Mutating a nanobody against spermine/spermidine acetyltransferase

The target is spermine/spermidine acetyltransferase: MKLRICEITIENRHEIANLKVTEEQHKFIESTVEDCLGDAETTYKKDAISVGLYDGDTPIGYAMYGWFEEEEKAVYLNQFVIDSACQGKGYAKPLLRLLMDHFKTEYNCKVMYLSIHPENKLAQKLYESIGFHLTGEIEDEWLHGKGFIMKRMLN

The binder starts as this nanobody: QVQLVESGGGLVQAGGSLRLSCAASGFTLPILKMGWYRQAPGKEREFVAAIRWSSGSTYYADSVKGRFTISRDNAKNTVYLQMNSLKPEDTAVYYCAVVVPRSRRIGRGEIYWGQGTQVTVSS

Predicted starting complex, target first:
Amino acid sequence: MKLRICEITIENRHEIANLKVTEEQHKFIESTVEDCLGDAETTYKKDAISVGLYDGDTPIGYAMYGWFEEEEKAVYLNQFVIDSACQGKGYAKPLLRLLMDHFKTEYNCKVMYLSIHPENKLAQKLYESIGFHLTGEIEDEWLHGKGFIMKRMLN
Amino acid sequence: QVQLVESGGGLVQAGGSLRLSCAASGFTLPILKMGWYRQAPGKEREFVAAIRWSSGSTYYADSVKGRFTISRDNAKNTVYLQMNSLKPEDTAVYYCAVVVPRSRRIGRGEIYWGQGTQVTVSS
């Protein structure tokens, strides 16, 4: 594996936008990668950062993140997607560790947050295995119900 | 202050059509998504349809797929719900909802609700 975080450019946007989760995962993941790219480009602009996740020259995933709480130096991981064709190959943990290291070193972040669907037990176990824990906080209800907030210290 | 103004509800015979609209105002950040929920007497509020504001992607509850169409007019911050082939089971108060981002909290939107508009489908 030669895992890399790459900026979204005019040259790679189309291939990144075509990355997709499994049909089963759509129960828990409301937004497509195209939706997230559109949000970053138009709605959030400077407040959101989209990146492609690569193994060598191969696009395998997508992440979108931004600042959650400035006083805490906290980042919120809004979207983390591994393309359905690349799942089950051991990418998830190494990519999440790469993102956490990126947040620590490039942005001096101290805390990382994310949200999971309450019924997404596989994702919960994944995030717990790398040091996240449920905070007890719940985000607002939408298409797939409430989201459970998880937190991890980055040092 | 976020405000939602709903219109288009009413009484219609089974097989008929209605068009709901909802205009949103009073927000400082762009809309993430808008949509419709409904609540029948004695039941919990349930999701009906939503549209992602940036991309135009649409989402529907299984019970309305193929009969309802959600659309948007970005310039007017307005969402529409075209309801065709209406059934008595569609009788409910329909609530417009809008999700708006917090300025410093990406990935967590705040949801705001309209007051609701009654749709009644007679057999």
């Amino acid at each position: 594996m030669k895992l890399r975080i790459c900026e979204i450019t005019i040259e790679n946007r189309h291939e990144i936008a075509n990355l997709k989760v499994t049909e089963e995962q759509h129960k828990f993941i409301e937004s497509t990668v195209e939706d997230c790219l559109g949000d970053a480009e138009t709605t959030y602009k400077k407040d959101a950062i989209s990146v492609g996740l690569y193994d060598g020259d191969t696009p395998i995933g997508y992440a979108m993140y931004g600042w959650f709480e400035e006083e805490e130096k906290a980042v919120y991981l809004n979207q983390f997607v591994i393309d359905s064709a690349c799942q089950g190959k051991g990418y998830a943990k190494p990519l999440l560790r790469l993102l956490m290291d990126h947040f620590k070193t490039e942005y001096n972040c101290k805390v990382m947050y994310l949200s999971i669907h309450p019924e997404n037990k596989l994702a919960q176990k994944l995030y717990e295995s790398i040091g996240f824990h449920l905070t007890g906080e719940i985000e607002d209800e939408w298409l797939h119900g409430k989201g459970f907030i998880m937190k991890r210290m980055l040092n | 202050q976020v405000q939602l103004v709903e219109s288009g509800g009413g009484l219609v015979q089974a097989g008929g059509s209605l068009r709901l609209s909802c205009a949103a105002s009073g927000f400082t950040l762009p809309i993430l998504k808008m949509g419709w929920y409904r609540q029948a007497p004695g039941k919990e509020r349930e999701f009906v349809a939503a549209i992602r504001w940036s991309s135009g992607s649409t989402y529907y509850a299984d019970s309305v797929k193929g009969r309802f169409t959600i659309s948007r007019d970005n310039a007017k911050n307005t969402v529409y719900l075209q309801m065709n082939s209406l059934k008595p089971e569609d009788t409910a108060v329909y609530y417009c909802a809008v999700v708006v981002p917090r300025s410093r909290r990406i990935g967590r939107g705040e949801i705001y609700w309209g007051q609701g508009t009654q749709v009644t489908v007679s057999s």

The target site spans a helical face bearing Asp35, Asp39 and Tyr44, strands bearing Tyr65 to Glu69, Tyr76 and Asn78, and an acidic stretch, Glu139 to Glu141, leading into loop residues Trp142 and Leu143. Numbering is sequential along each chain, not by an antibody scheme. Every structure and outcome here is computed rather than measured. Each step mutates the best design so far, the incumbent.

Step 1 combines K33F and I111F. Both old residues touch target Trp142; Lys33 also pairs with target Glu30, and Ile111 meets target Asp140. Predicted binding is stronger, and both mutations are kept. Both phenylalanines lie against Trp142, suggesting that aromatic packing here can outweigh a lost salt bridge.

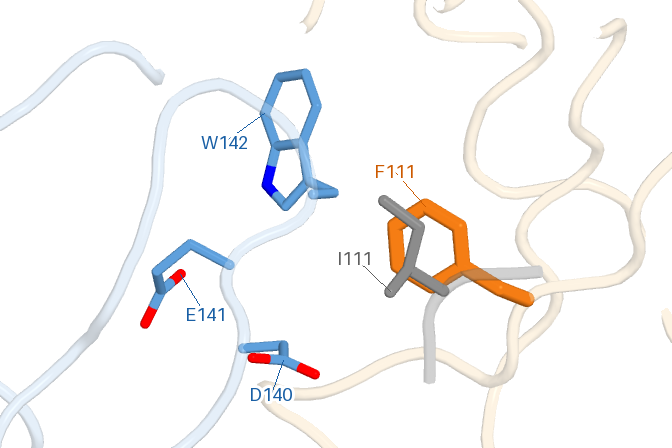
I111F beside target Asp140, Glu141 and Trp142, with the old side chain gray, the new one orange and target residues blue. The close-ups each come from a single predicted structure, whose polar contacts are dashed; the description keeps to bonds found in a majority of the models.

Step 2 tries I31L and R105K. Ile31 grazes target Thr43, while Arg105 touches target Trp67 and pairs with Glu139. Predicted affinity is about the same, so the incumbent stays. Leu31 remains peripheral and Lys105 only brushes Trp67, so that salt bridge seems dispensable.

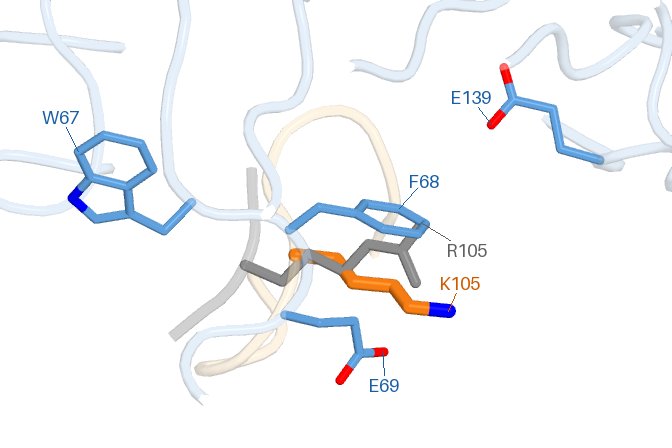
R105K near target Trp67, Phe68, Glu69 and Glu139.

Step 3 makes S57Y and R108W. Ser57 hydrogen-bonds to target Asp35, and Arg108 forms salt bridges with target Glu139 and Glu141. Predicted binding is far weaker. No reliable pose emerges, so contacts cannot say why, though both mutations put bulky rings where polar groups met acids.

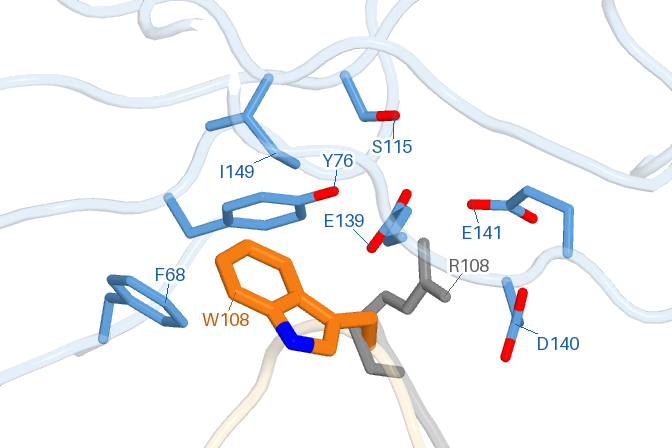
R108W among target Phe68, Tyr76, Glu139 and Glu141.

Step 4 brings R52Q, P101T and R108S. Arg52 pairs with target Asp35 and Asp39, Pro101 rests on target Thr43 and Tyr44, and Arg108 pairs with the same glutamates. Predicted affinity decreases sharply. The binder cannot be placed with confidence; removing two positive charges from an acidic interface is a plausible cause.

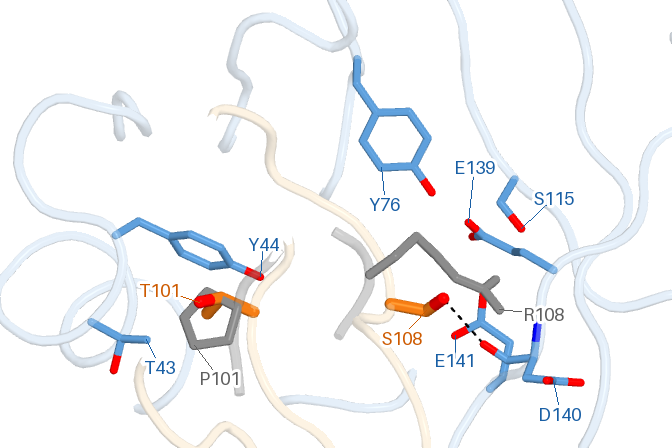
R108S and P101T with target Thr43, Tyr44, Glu139 and Glu141.

Step 5 changes CDR3 with V99A, S103P and R104G. Val99 grazes target Trp142, Arg104 grazes target Trp67, and Ser103 has no lasting partner. Predicted affinity increases, and all three carry forward. Ala99 settles against Trp142, Pro103 brushes target Asp47, and the Gly104 backbone hydrogen-bonds to that aspartate. Rigid proline beside flexible glycine may help the loop turn.

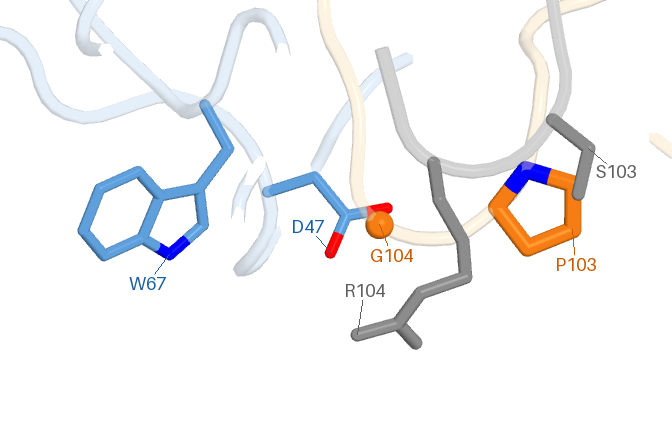
R104G and S103P near target Asp47 and Trp67.

Step 6 pairs R52P with G107D. Arg52 holds both helical aspartates and bonds to target Ser31, while the Gly107 backbone bonds to target Tyr44. The result is much weaker predicted binding. Pro52 scarcely reaches Asp35, and Asp107 keeps its bond but sits near target Glu139. Lost attraction and new repulsion probably both contribute.

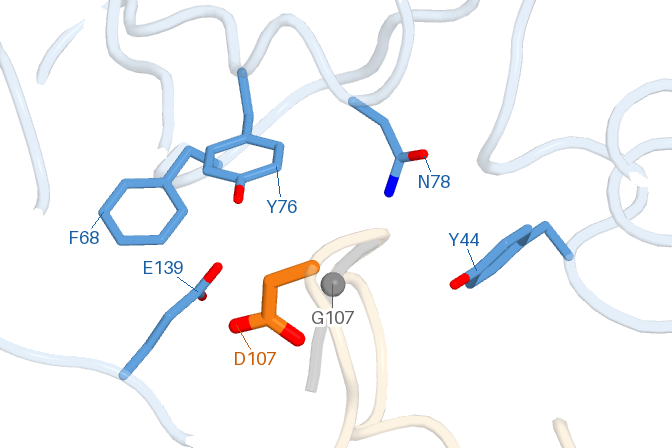
G107D among target Tyr44, Tyr76 and Glu139.

Step 7 tests S55A and A97M. Ser55 hydrogen-bonds to target Asp35, and Ala97 touches target Trp142. Predicted affinity decreases. Ala55 lacks the bonding hydroxyl, Met97 finds no steady partner, and binder Arg52 loses its salt bridge to Asp35; any of these could be responsible.

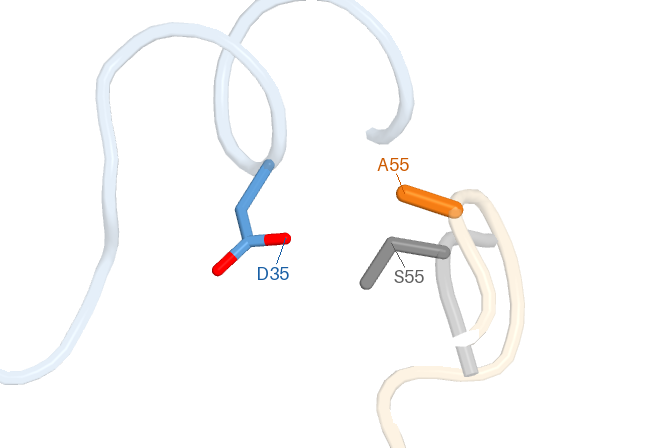
S55A beside target Asp35.

Step 8 introduces F33R, P101G and R108K. Phe33 covers target Trp142 and Leu143, Pro101 meets target Thr43 and Tyr44, and Arg108 pairs with target Glu139. Binding is predicted to be far weaker. With no dependable pose, a charge on the hydrophobic patch and a floppier CDR3 are only possible explanations.

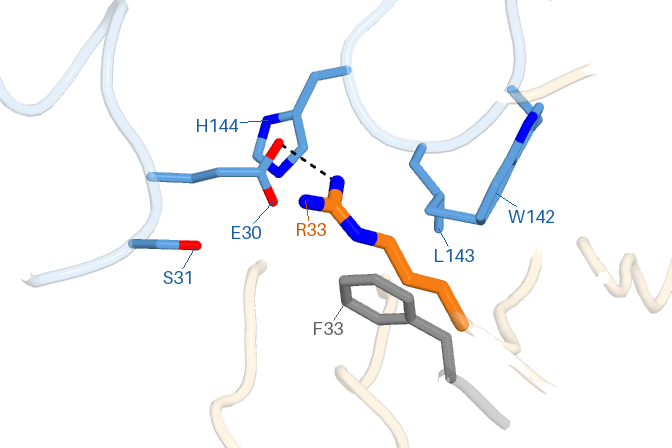
F33R near target Glu30, Trp142 and Leu143.

Step 9 makes Y59H and A97Y. Tyr59 bonds to target Asp35 and touches Leu143, while Ala97 touches target Trp142. Stronger predicted binding makes this the incumbent. His59 keeps only the Leu143 contact, whereas Tyr97 both packs against Trp142 and hydrogen-bonds to its backbone, which may more than repay that loss.

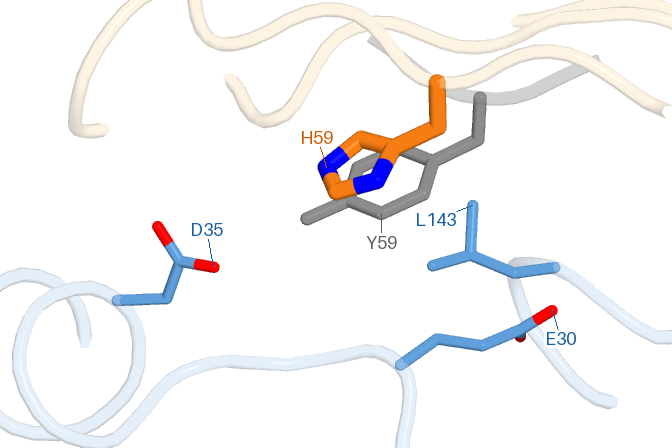
Y59H with target Glu30, Asp35 and Leu143.

Step 10 combines I31T, G104L and R108K. Ile31 grazes target Thr43, Gly104 bonds to target Asp47, and Arg108 now engages target Asn78, Glu141 and Trp142. Predicted affinity decreases greatly. Thr31 stays peripheral, Leu104 trades the bond for contact with target Gly66, and Lys108 disengages. Binder Ile106 also loses its backbone bond to target Trp67, suggesting a displaced CDR3.

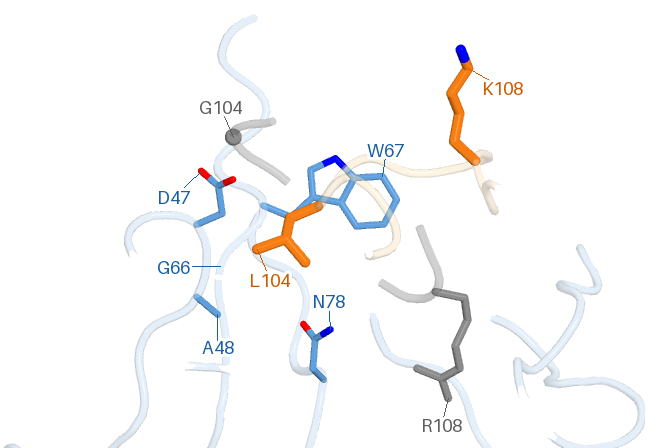
R108K and G104L near target Asp47, Gly66, Trp67 and Asn78, with the old binder laid onto the new pose.

Step 11 tries L32T, Y97I and I106F. Leu32 spans target Thr43, Tyr44 and Trp142, Tyr97 bonds to Trp142, and Ile106 fills a target pocket lined by Tyr44, Ala48, Tyr65, Gly66, Tyr76 and Asn78. Predicted binding is much weaker. Phe106 still occupies the pocket, but Thr32 loses most of its packing and Ile97 cannot make the hydrogen bond. A looser hold around Trp142 may be the cost.

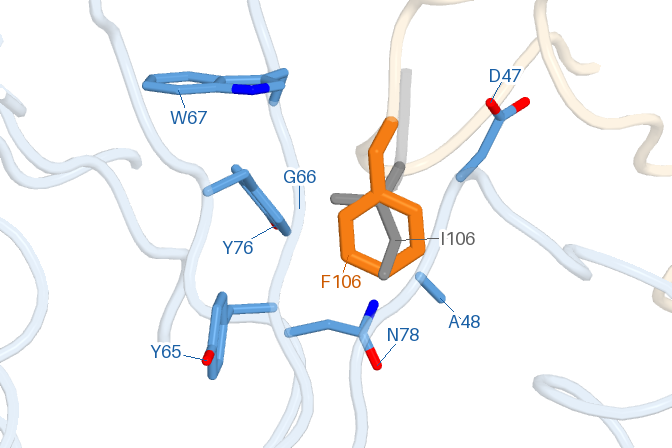
I106F among target Ala48, Tyr65, Gly66, Tyr76 and Asn78.

Step 12 makes I106L in that pocket and G109N at a position without steady contact. Predicted affinity hardly moves, and the incumbent stays. Leu106 reproduces the isoleucine's contacts and Asn109 brushes target Tyr44. Gains and losses elsewhere may cancel.

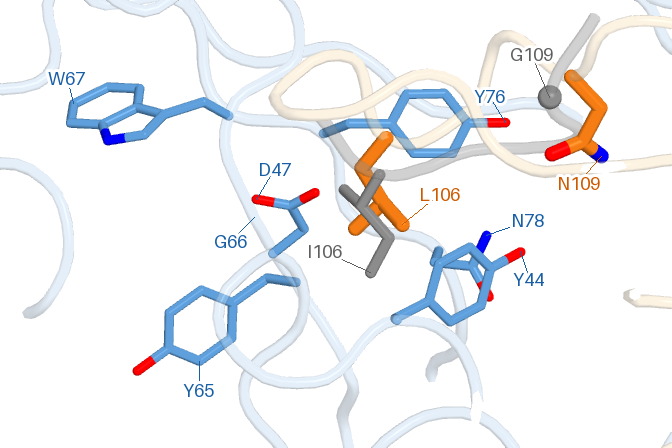
I106L and G109N with target Tyr44, Tyr65, Trp67 and Tyr76.

Step 13 applies L32V and Y97F. Leu32 links the target helix to Trp142, whose backbone Tyr97 bonds. There is a large decrease in predicted affinity. Val32 no longer reaches the helix, and Phe97, lacking the hydroxyl, only skims the target loop. Even conservative mutations can apparently remove the atoms that matter.

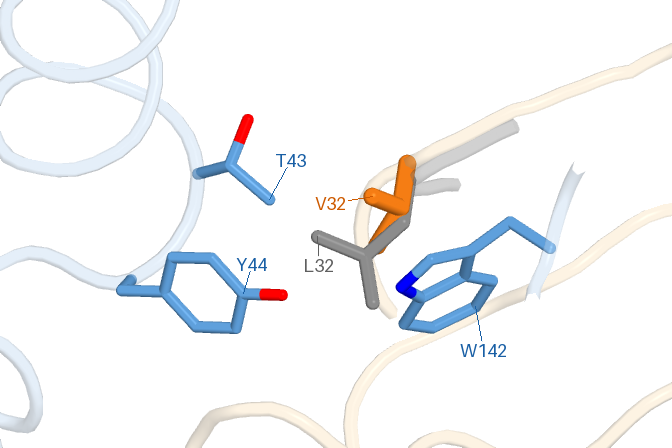
L32V beside target Thr43, Tyr44 and Trp142.

Step 14 tests S54I and R108K. Ser54 bonds to target Asp39, and Arg108 to target Asn78, Glu141 and Trp142. Predicted binding is weaker. Ile54 moves onto target Thr42, while Lys108 meets target Phe68 and bonds to Glu141 through its backbone, without a salt bridge. Lysine probably cannot reproduce arginine's branched bonding, though the lost serine bond may matter too.

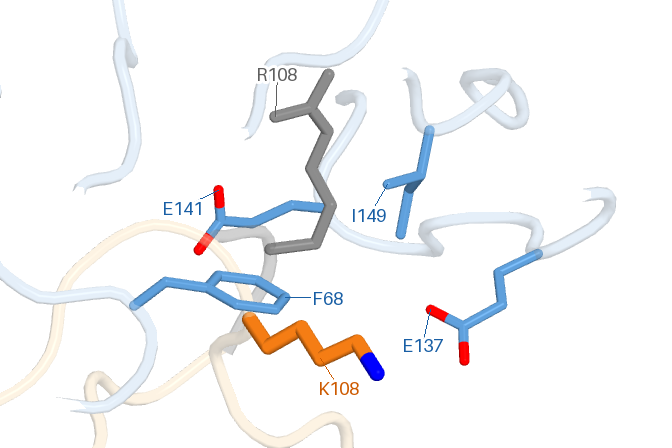
R108K near target Phe68 and Glu141, with the old binder laid onto the new pose.

Step 15 pairs H59Y with I106L. His59 touches target Leu143, and Ile106 sits in the pocket. Predicted affinity increases, and both mutations are kept. Tyr59 regains its bond to target Asp35, while Leu106 preserves the pocket contacts. Given step 12, tyrosine is the likelier contributor, although neither mutation is tested alone.

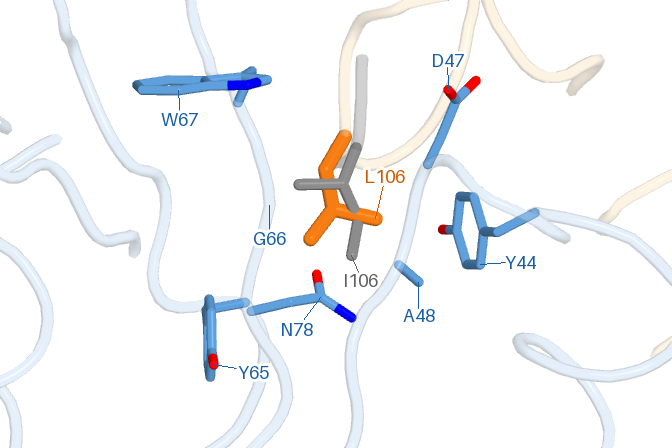
I106L among target Tyr44, Ala48, Tyr65 and Asn78.

Step 16 introduces R105S and F111I. Arg105 touches target Phe68 and pairs with Glu69, while Phe111 lies along target Asp140 to Trp142. Binding is predicted to be weaker. Ser105 bonds to the Phe68 backbone and Ile111 touches only Trp142, so the lost salt bridge and reduced packing are both candidates.

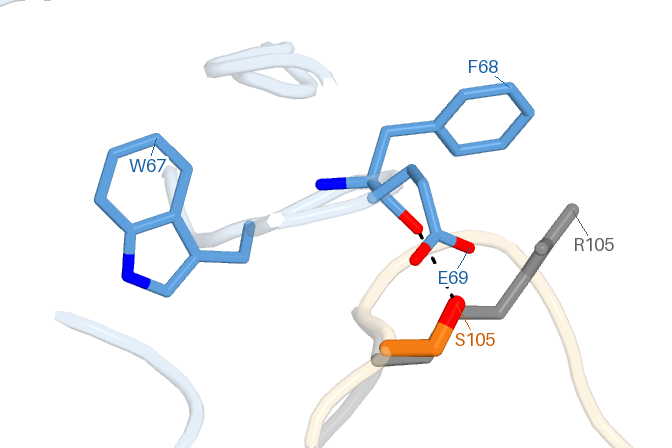
R105S beside target Trp67, Phe68 and Glu69.

Step 17 makes G104R and F111L. Gly104 bonds to target Asp47, and Phe111 covers target Asp140 to Trp142. Predicted affinity decreases. Arg104 keeps the backbone bond and adds a salt bridge to target Glu70, but Leu111 makes only glancing contact. As in step 16, binder Tyr37, Gly107 and Arg108 lose hydrogen bonds, hinting that the ring at 111 supports the wider interface.

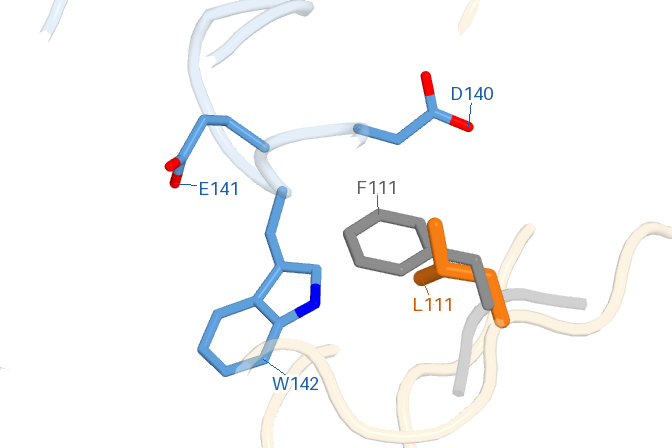
F111L beside target Asp140, Glu141 and Trp142.

The best design comes from step 15 and carries K33F, A97Y, V99A, S103P, R104G, I106L and I111F. Its predicted binding is far stronger than the starting design's, and its interface is modelled with confidence: QVQLVESGGGLVQAGGSLRLSCAASGFTLPILFMGWYRQAPGKEREFVAAIRWSSGSTYYADSVKGRFTISRDNAKNTVYLQMNSLKPEDTAVYYCYVAVPRPGRLGRGEFYWGQGTQVTVSS

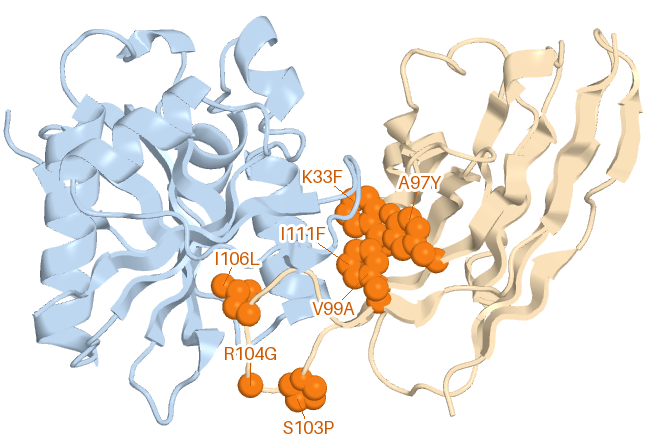
The whole final complex, with the target pale blue, the binder pale orange and side chains that differ from the start as orange spheres.

The predictions favor a binder that surrounds target Trp142 with rings: Phe33, Phe111 and Tyr97, whose hydroxyl can reach the target backbone. Binder Leu32 has the length to link this patch to the helix. At the target's acids, they favor binder Arg52 and Arg108, supported by hydroxyls on Ser54 and Tyr59 and, less certainly, by Arg105. In CDR3 they favor Pro103 and Gly104, with leucine or isoleucine at 106 filling the pocket beside target Tyr44.

They disfavor replacing Arg52 or Arg108, even with lysine at 108, placing an acid near target Glu139, shortening Leu32, and removing the rings or bonding hydroxyls. Because the mutations come in groups, each preference at a single position remains an inference.